Side-chain substitutions in a minibinder against a Fido domain-containing protein

The target was a Fido domain-containing protein from Bacilli.

Target sequence: MNEEMQPTFPDKYHLSRKESVYLLKKNIVELVYNAGKFEGLNTTLLQTEEIIKYNRANNVAVDDVLTVVNLKRGFELLLNDVQEPLLETSKRINRIVAAEDALFPGEIRTGGVEVSTIQSIYVPPMLTEDEVNNQYDEIMNQDISETEKALRLFLFISKNQIFWDGNKRTALLTANKIMFSQGLGLLSIPETKFAKFNELLSMYYNSNQSSNESKILSFMHEECIYGIRYL

Starting binder sequence: SELYERVKRAAPKSVLSPNERRYFDEQLEVHVNVWEDLGVDVDERELIAVVKSLLLDPDLDDAEKPARLRAFRREQVRKWLEEMDRRNQ

Backbone model:
Amino acid sequence: MNEEMQPTFPDKYHLSRKESVYLLKKNIVELVYNAGKFEGLNTTLLQTEEIIKYNRANNVAVDDVLTVVNLKRGFELLLNDVQEPLLETSKRINRIVAAEDALFPGEIRTGGVEVSTIQSIYVPPMLTEDEVNNQYDEIMNQDISETEKALRLFLFISKNQIFWDGNKRTALLTANKIMFSQGLGLLSIPETKFAKFNELLSMYYNSNQSSNESKILSFMHEECIYGIRYL
Amino acid sequence: SELYERVKRAAPKSVLSPNERRYFDEQLEVHVNVWEDLGVDVDERELIAVVKSLLLDPDLDDAEKPARLRAFRREQVRKWLEEMDRRNQ
């Protein structure tokens, strides 16, 4: 008889759909603001709130308005219950969040890209759509927690740069589709932890060592998951 | 959205393949939904004219058609920001 095994990165929350919707809607301004840091968003939290909640913008660039609105709409996509393959959801997310940036929003890239990291330039491999589907399937079929699947998918999308642009935004929202759909909380990198996150992500990009993978996974799991705590 | 459906219905013809047309339509929908979310007042006749000219132009590369649609979207948001600045005390 097998003993119960503890997952390395256990699910931290078990929210109802109503709770997950509440969490998303209550925190939409901060979620968009934090995700915008992947773009170098220049709006303050207050300016971000004014755009999202009041359709107002003062002293804000066109690119920043579009970044905020596109990310808001990306998070709102999580509310859709359309049954489709997860890669198709990632394509729909990318079409929205990379609408201004990508040569072909929503399409898996067929050209080379470079990623500047803190210490070097990283050149991700080109993957066919079949290879991407296989990797999605391999991650989603592992005997690991659903939270860990979401985190690993984030890392896969980000490191391999599977789209033309908007890969971190798409990775975040794809991971959050898994998290939201199963009541696992929401993944968000707080502004105060962005420097550490980028350091760990850069180490992960530049190395295939399992220790660097474990470090970024541990950080996201311990520090970057929002939920609801009852007193 | 009602605007997106009206524009799509007004511009049925295209030199694009069915897959390329589907892709263009998806981009158009994203742009229209942004305008609706912000309350941007887009001239529907102008939008239809831009969409028709892009869908029917045999000389533009297929990648350039969405890029021109993005430029139109950005100009509408720029005009919206200018109006907000005019209201600024």

All structures and binding effects described here were predicted by computation, and none was measured in a laboratory.

Trial 1 made the substitution R78→I in helix 4 of the binder, where the arginine lay against target V62. Predicted binding was essentially unchanged, and the starting design remained the current lead. The isoleucine also rested on V62, although binder V77 lost its contact with target V65. The arginine had probably been using the nonpolar part of its side chain here, a job that isoleucine could also do.

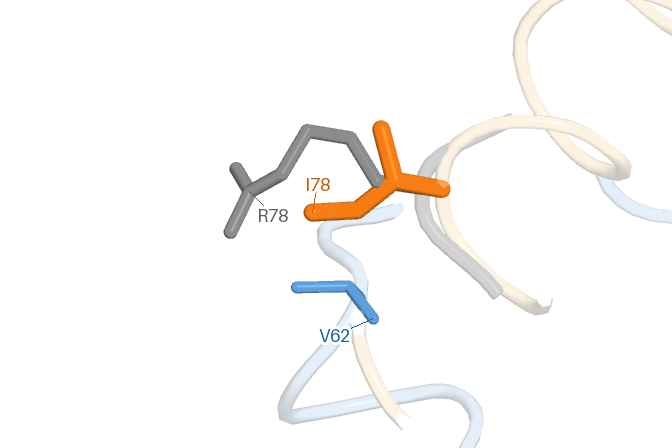
Binder R78→I beside target V62, with the old side chain in gray, the new one in orange and the target's residues in blue. In every panel, a dashed line is a polar contact in that particular model; only those that persist from model to model count as bonds in the text.

Trial 2 put V77→R into the same helix, replacing a valine that sat against target V62 and V65. Computed binding went down sharply. The complex could not be modelled reliably, so the arginine's contacts were unknown. A likely explanation was that a long, charged side chain fitted poorly against nonpolar valines, which could not compensate it for losing contact with water.

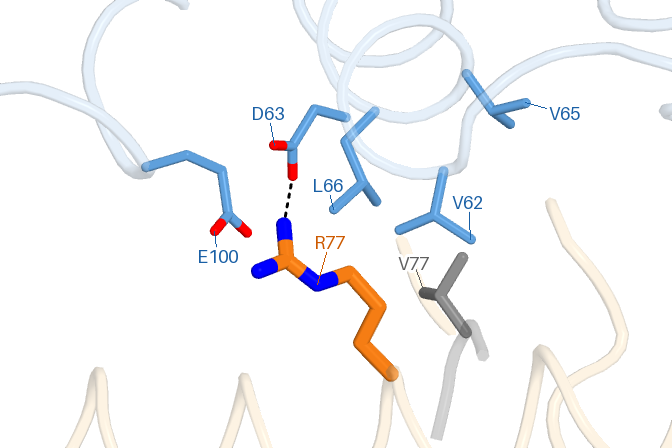
Binder V77→R with target V62, D63, V65, L66 and E100.

Trial 3 tested D37→R in binder helix 2. The aspartate had a backbone hydrogen bond with target N55 and lay near the like charge of target E76. Predicted binding was far weaker, and no dependable bound arrangement emerged. Charge reversal might have seemed attractive next to E76, but target K72 and R73 were also nearby. Their positive charges, or simply the arginine's extra bulk, may have outweighed any benefit.

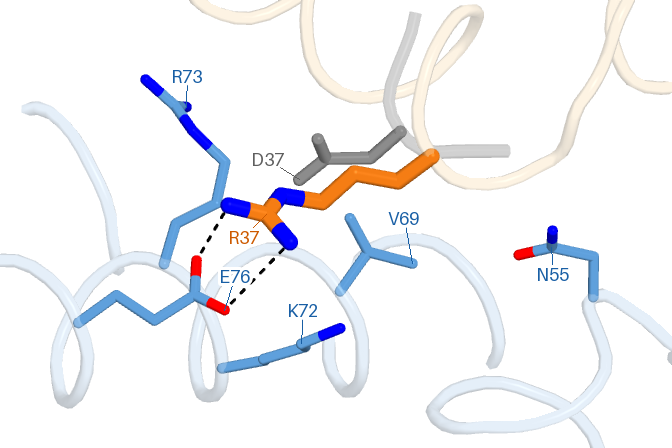
Binder D37→R with target N55, V69, K72, R73 and E76.

Trial 4 introduced Y23→I in helix 2, where the tyrosine leaned on target loop residues F104, P105 and E107. The substitution was expected to enhance affinity, and this variant became the current lead. Of those partners, the isoleucine kept only E107. Elsewhere, binder N88 came to rest on target N58, while binder V77 lost touch with target V65. The smaller side chain may have let the binder settle differently, though the contacts did not clearly explain the gain.

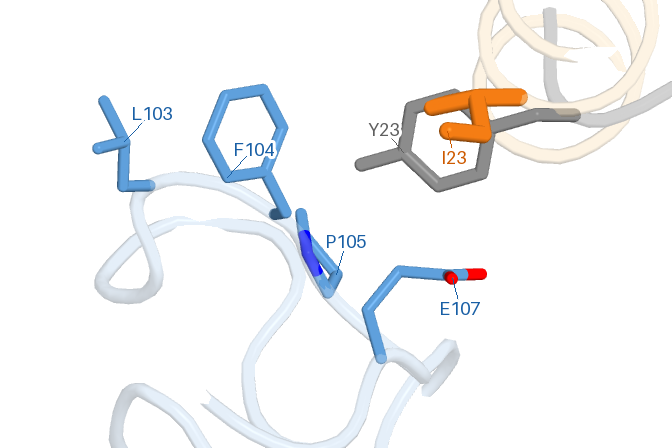
Binder Y23→I with target L103, F104, P105 and E107.

Trial 5 made D85→A near the end of helix 4, where the aspartate only grazed target A57, N58 and N59. Computed binding stayed about level with the current lead, so the aspartate was retained. The alanine had no lasting contact with the target. Binder N88 lost its hydrogen bond and packing with target N58, while binder V77 regained target V65. These shifts may have offset each other, and the aspartate itself appeared to contribute little.

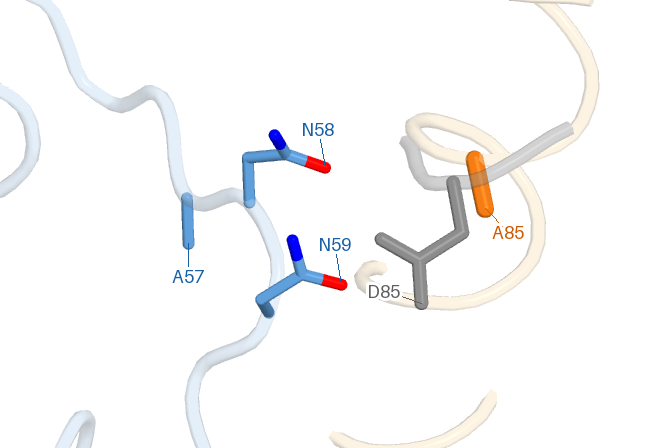
Binder D85→A with target A57, N58 and N59.

Trial 6 tried W80→Y in helix 4. In the current lead, the tryptophan covered target loop residues N55 and A57. Predicted binding was weaker. The tyrosine found no stable partner, and packing was also lost between binder R74 and target V62 and between binder N88 and target N58. Tyrosine's smaller ring probably could not reach across the surface that the tryptophan had covered.

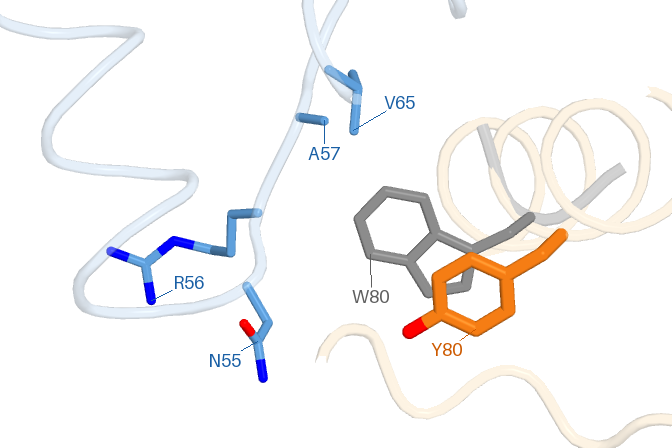
Binder W80→Y with target N55, R56, A57 and V65.

In trial 7, V30→W replaced a helix 2 valine that was tucked against target R95 and I96. This was expected to reduce affinity greatly. The tryptophan touched target R73 and I96 and no longer met R95. Binder V77 and W80 picked up packing, but the salt bridge from binder R22 to target E107 disappeared, as did the packing of binder N88 on target N58. The bulky ring seemed to have shifted the binder's seating, and the added contacts did not make up for it.

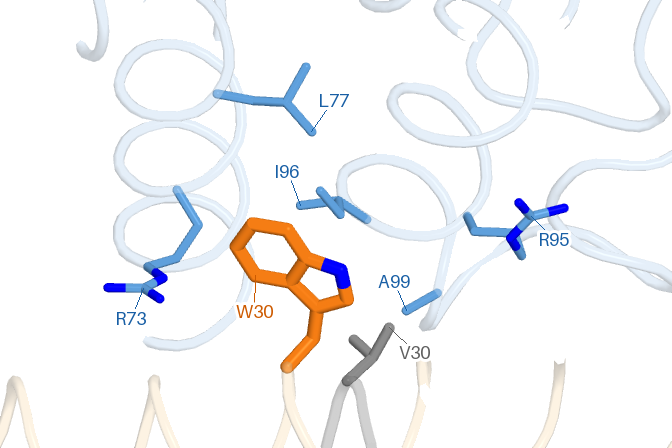
Binder V30→W with target R73, L77, R95, I96 and A99.

Trial 8 placed E26→F one turn earlier in helix 2. The glutamate lay along target R95 and formed a salt bridge with it, while also sitting near the negative charge of target E107. Computed binding went down. Phenylalanine preserved the packing against R95 and removed the like-charge pairing, but it could not form the salt bridge. Attraction to R95 was apparently worth more than relief from E107.

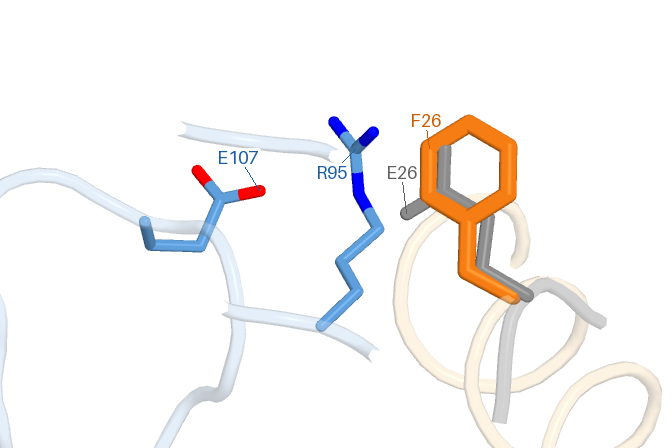
Binder E26→F with target R95 and E107.

Trial 9 returned to the helix 4 tryptophan lying over target N55 and A57, this time with W80→F. Predicted binding was weaker than for the current lead. Like tyrosine, phenylalanine made no persistent target contact, and here no other contacts were lost. The shared result suggested that tyrosine's hydroxyl had not been the main problem, and that this loop needed the breadth of tryptophan's fused rings.

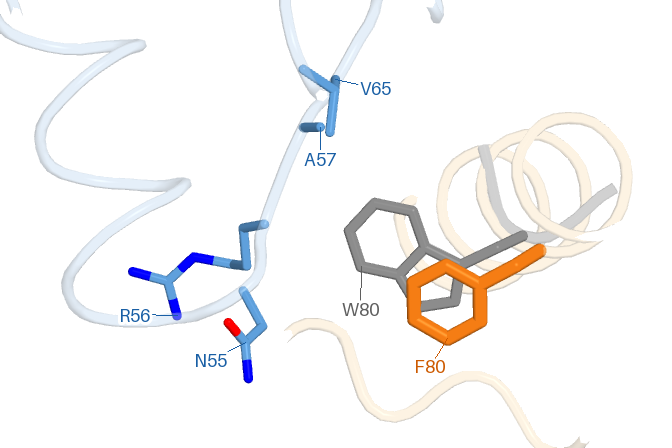
Binder W80→F with target N55, R56, A57 and V65.

Trial 10 made L38→H in helix 2, where the leucine nestled against target V65 and V69. Computed binding fell steeply, and the binder could not be placed on the target with any certainty. With no contacts to inspect, the reason could only be inferred: a flat, polar imidazole was probably a poor replacement for leucine on this hydrophobic face of the target helix.

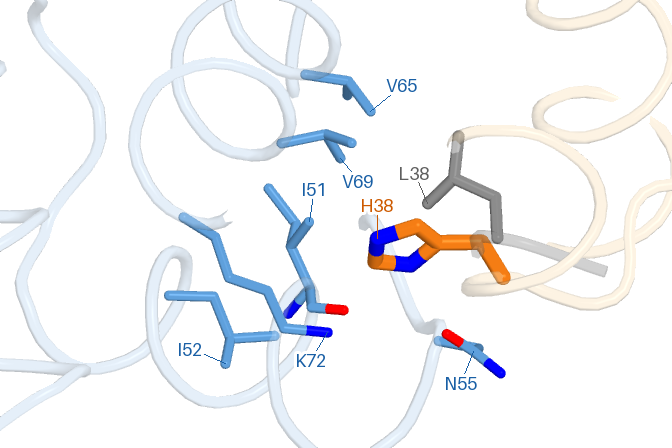
Binder L38→H with target I51, I52, N55, V65, V69 and K72.

Trial 11 introduced D62→L in a binder loop, at an aspartate that had no consistent contact with the target. Predicted binding was stronger, and the substitution joined Y23→I in the current lead. The leucine settled against target F104, the aromatic residue that binder Y23 had touched in the starting design. Covering part of that ring with a nonpolar side chain likely extended the interface in a way the charged aspartate could not.

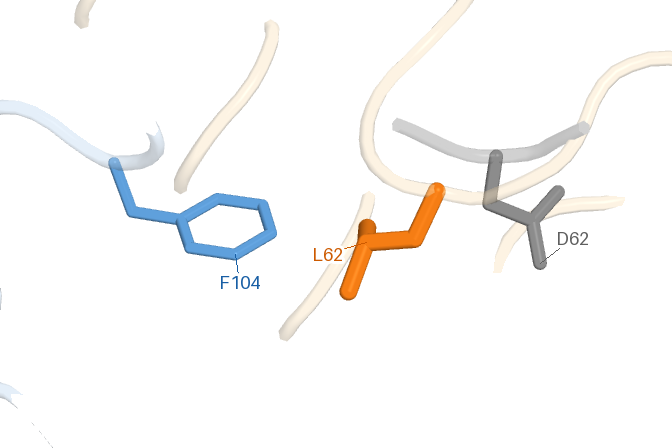
Binder D62→L with target F104.

Trial 12 tested R73→H in binder helix 4, where the arginine lay against target E100 and formed a salt bridge with it. Computed binding went up, so this substitution was also carried forward. The histidine hydrogen-bonded to E100 and made contact with target L66. In addition, binder R70 gained hydrogen bonds to the backbone of target A99 and A102, and binder V77 reached target L66. The more compact side chain plausibly let helix 4 fit more closely while still giving E100 a polar partner.

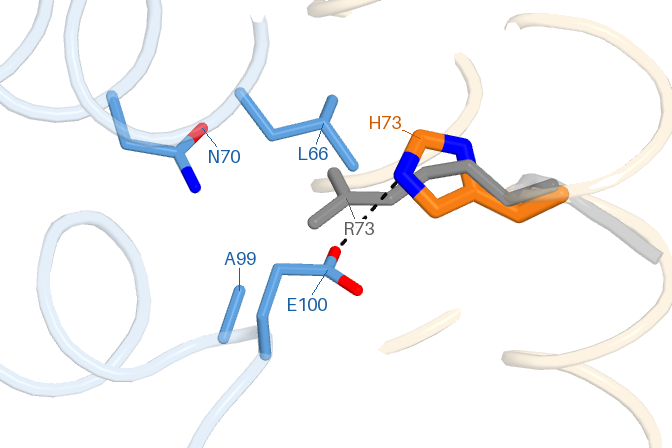
Binder R73→H with target L66, N70, A99 and E100.

Trial 13 made D85→E in helix 4. In the current lead, this aspartate now formed a hydrogen bond to the backbone of target N59. Predicted binding was about the same, and the substitution was not kept. Glutamate made the same hydrogen bond, which suggested that this edge of the interface had room for the longer side chain but gained nothing from it.

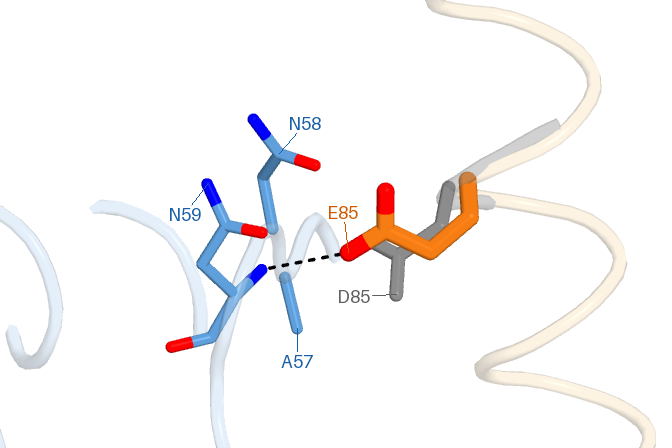
Binder D85→E with target A57, N58 and N59.

In trial 14, R74→D reversed the charge of a helix 4 arginine that rested on target V62 and formed salt bridges with target D63 and E100. The substitution was expected to reduce affinity. Those interactions vanished, leaving the aspartate's negative charge near both acidic residues. Binder N33, L38 and W80 also lost their packing against target R73, V65 and A57, respectively. Turning attraction into repulsion probably loosened the interface beyond this one site.

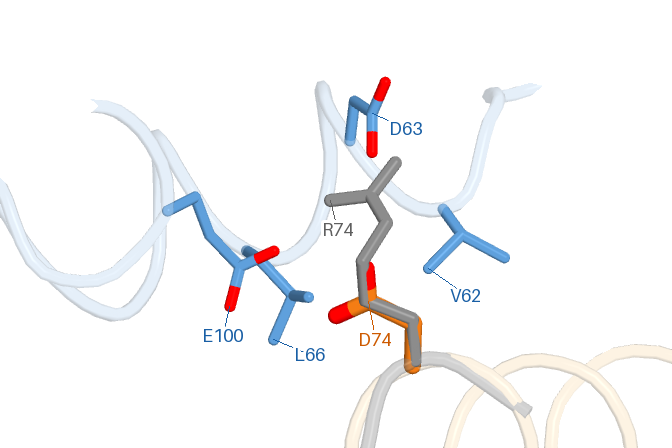
Binder R74→D with target V62, D63, L66 and E100.

Trial 15 tried A67→K in helix 4, at an alanine with no regular partner on the target. Computed binding hardly moved, and the current lead stayed as it was. The lysine did not engage the target either. The position seemed to lie too far from the interface for added length or charge to matter.

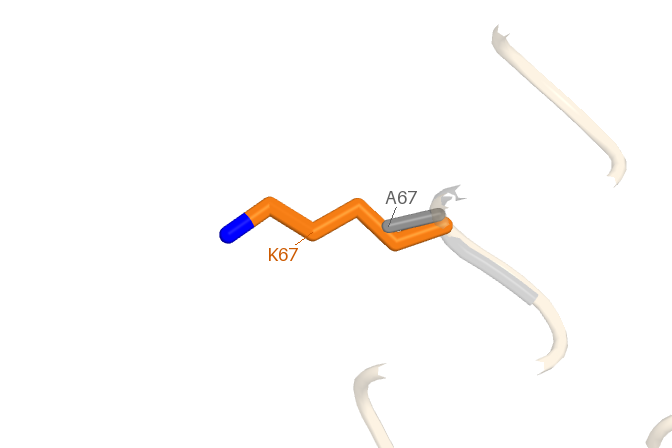
Binder A67→K, with no target residue close enough to be drawn.

Trial 16 made R74→P, replacing the helix 4 arginine that touched target V62 and paired with target D63 and E100. Predicted binding was much weaker. Proline only brushed target V62 and L66, and the hydrogen bonds from binder D85 and N88 to target N59 and N58 were lost. Like aspartate, it gave up the salt bridges. Proline also lacks the backbone NH that normally bonds within a helix, so distortion of helix 4 may have explained the larger penalty.

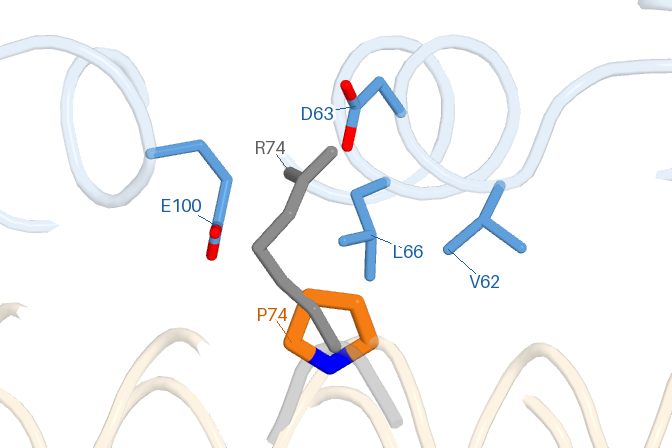
Binder R74→P with target V62, D63, L66 and E100.

The best design in the series was the variant from trial 12, carrying Y23→I, D62→L and R73→H. Its predicted binding was far stronger than that of the starting design, and its interface was modelled with confidence.

Final binder sequence: SELYERVKRAAPKSVLSPNERRIFDEQLEVHVNVWEDLGVDVDERELIAVVKSLLLDPDLDLAEKPARLRAFHREQVRKWLEEMDRRNQ

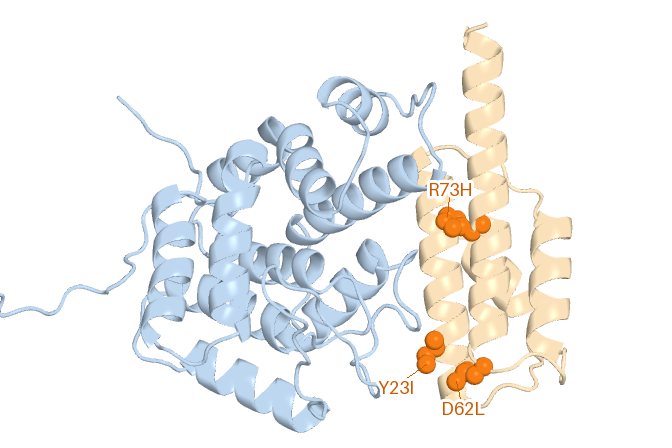
The whole final complex, with the target in pale blue, the binder in pale orange and the side chains that differ from the start as orange spheres.

Overall, the predictions favored a binder that covered the target's hydrophobic strip of V62, V65, L66 and V69 with aliphatic side chains, supplied here by binder V34, L38, V77 and L81. Size preferences on either side were specific. Binder position 80 did best with tryptophan against target N55 and A57, whereas position 30 did best with a compact valine beside target R95. Near the target loop bearing F104 and E107, the predictions preferred isoleucine at binder position 23 and leucine at binder position 62.

Among polar residues, they favored arginine at binder position 74 facing target D63 and E100, glutamate at binder position 26 facing target R95, and histidine at binder position 73 between target L66 and E100. Aspartate was preferred to arginine at binder position 37, where it formed a salt bridge with target K72 in the final model. Binder positions 67, 78 and 85 tolerated the substitutions tried. The changes to avoid, according to the predictions, were charged or polar groups at binder positions 77 and 38, a bulky ring at 30, a smaller ring at 80, loss of the acid at 26, charge reversal at 37 or 74, and proline at 74 within helix 4.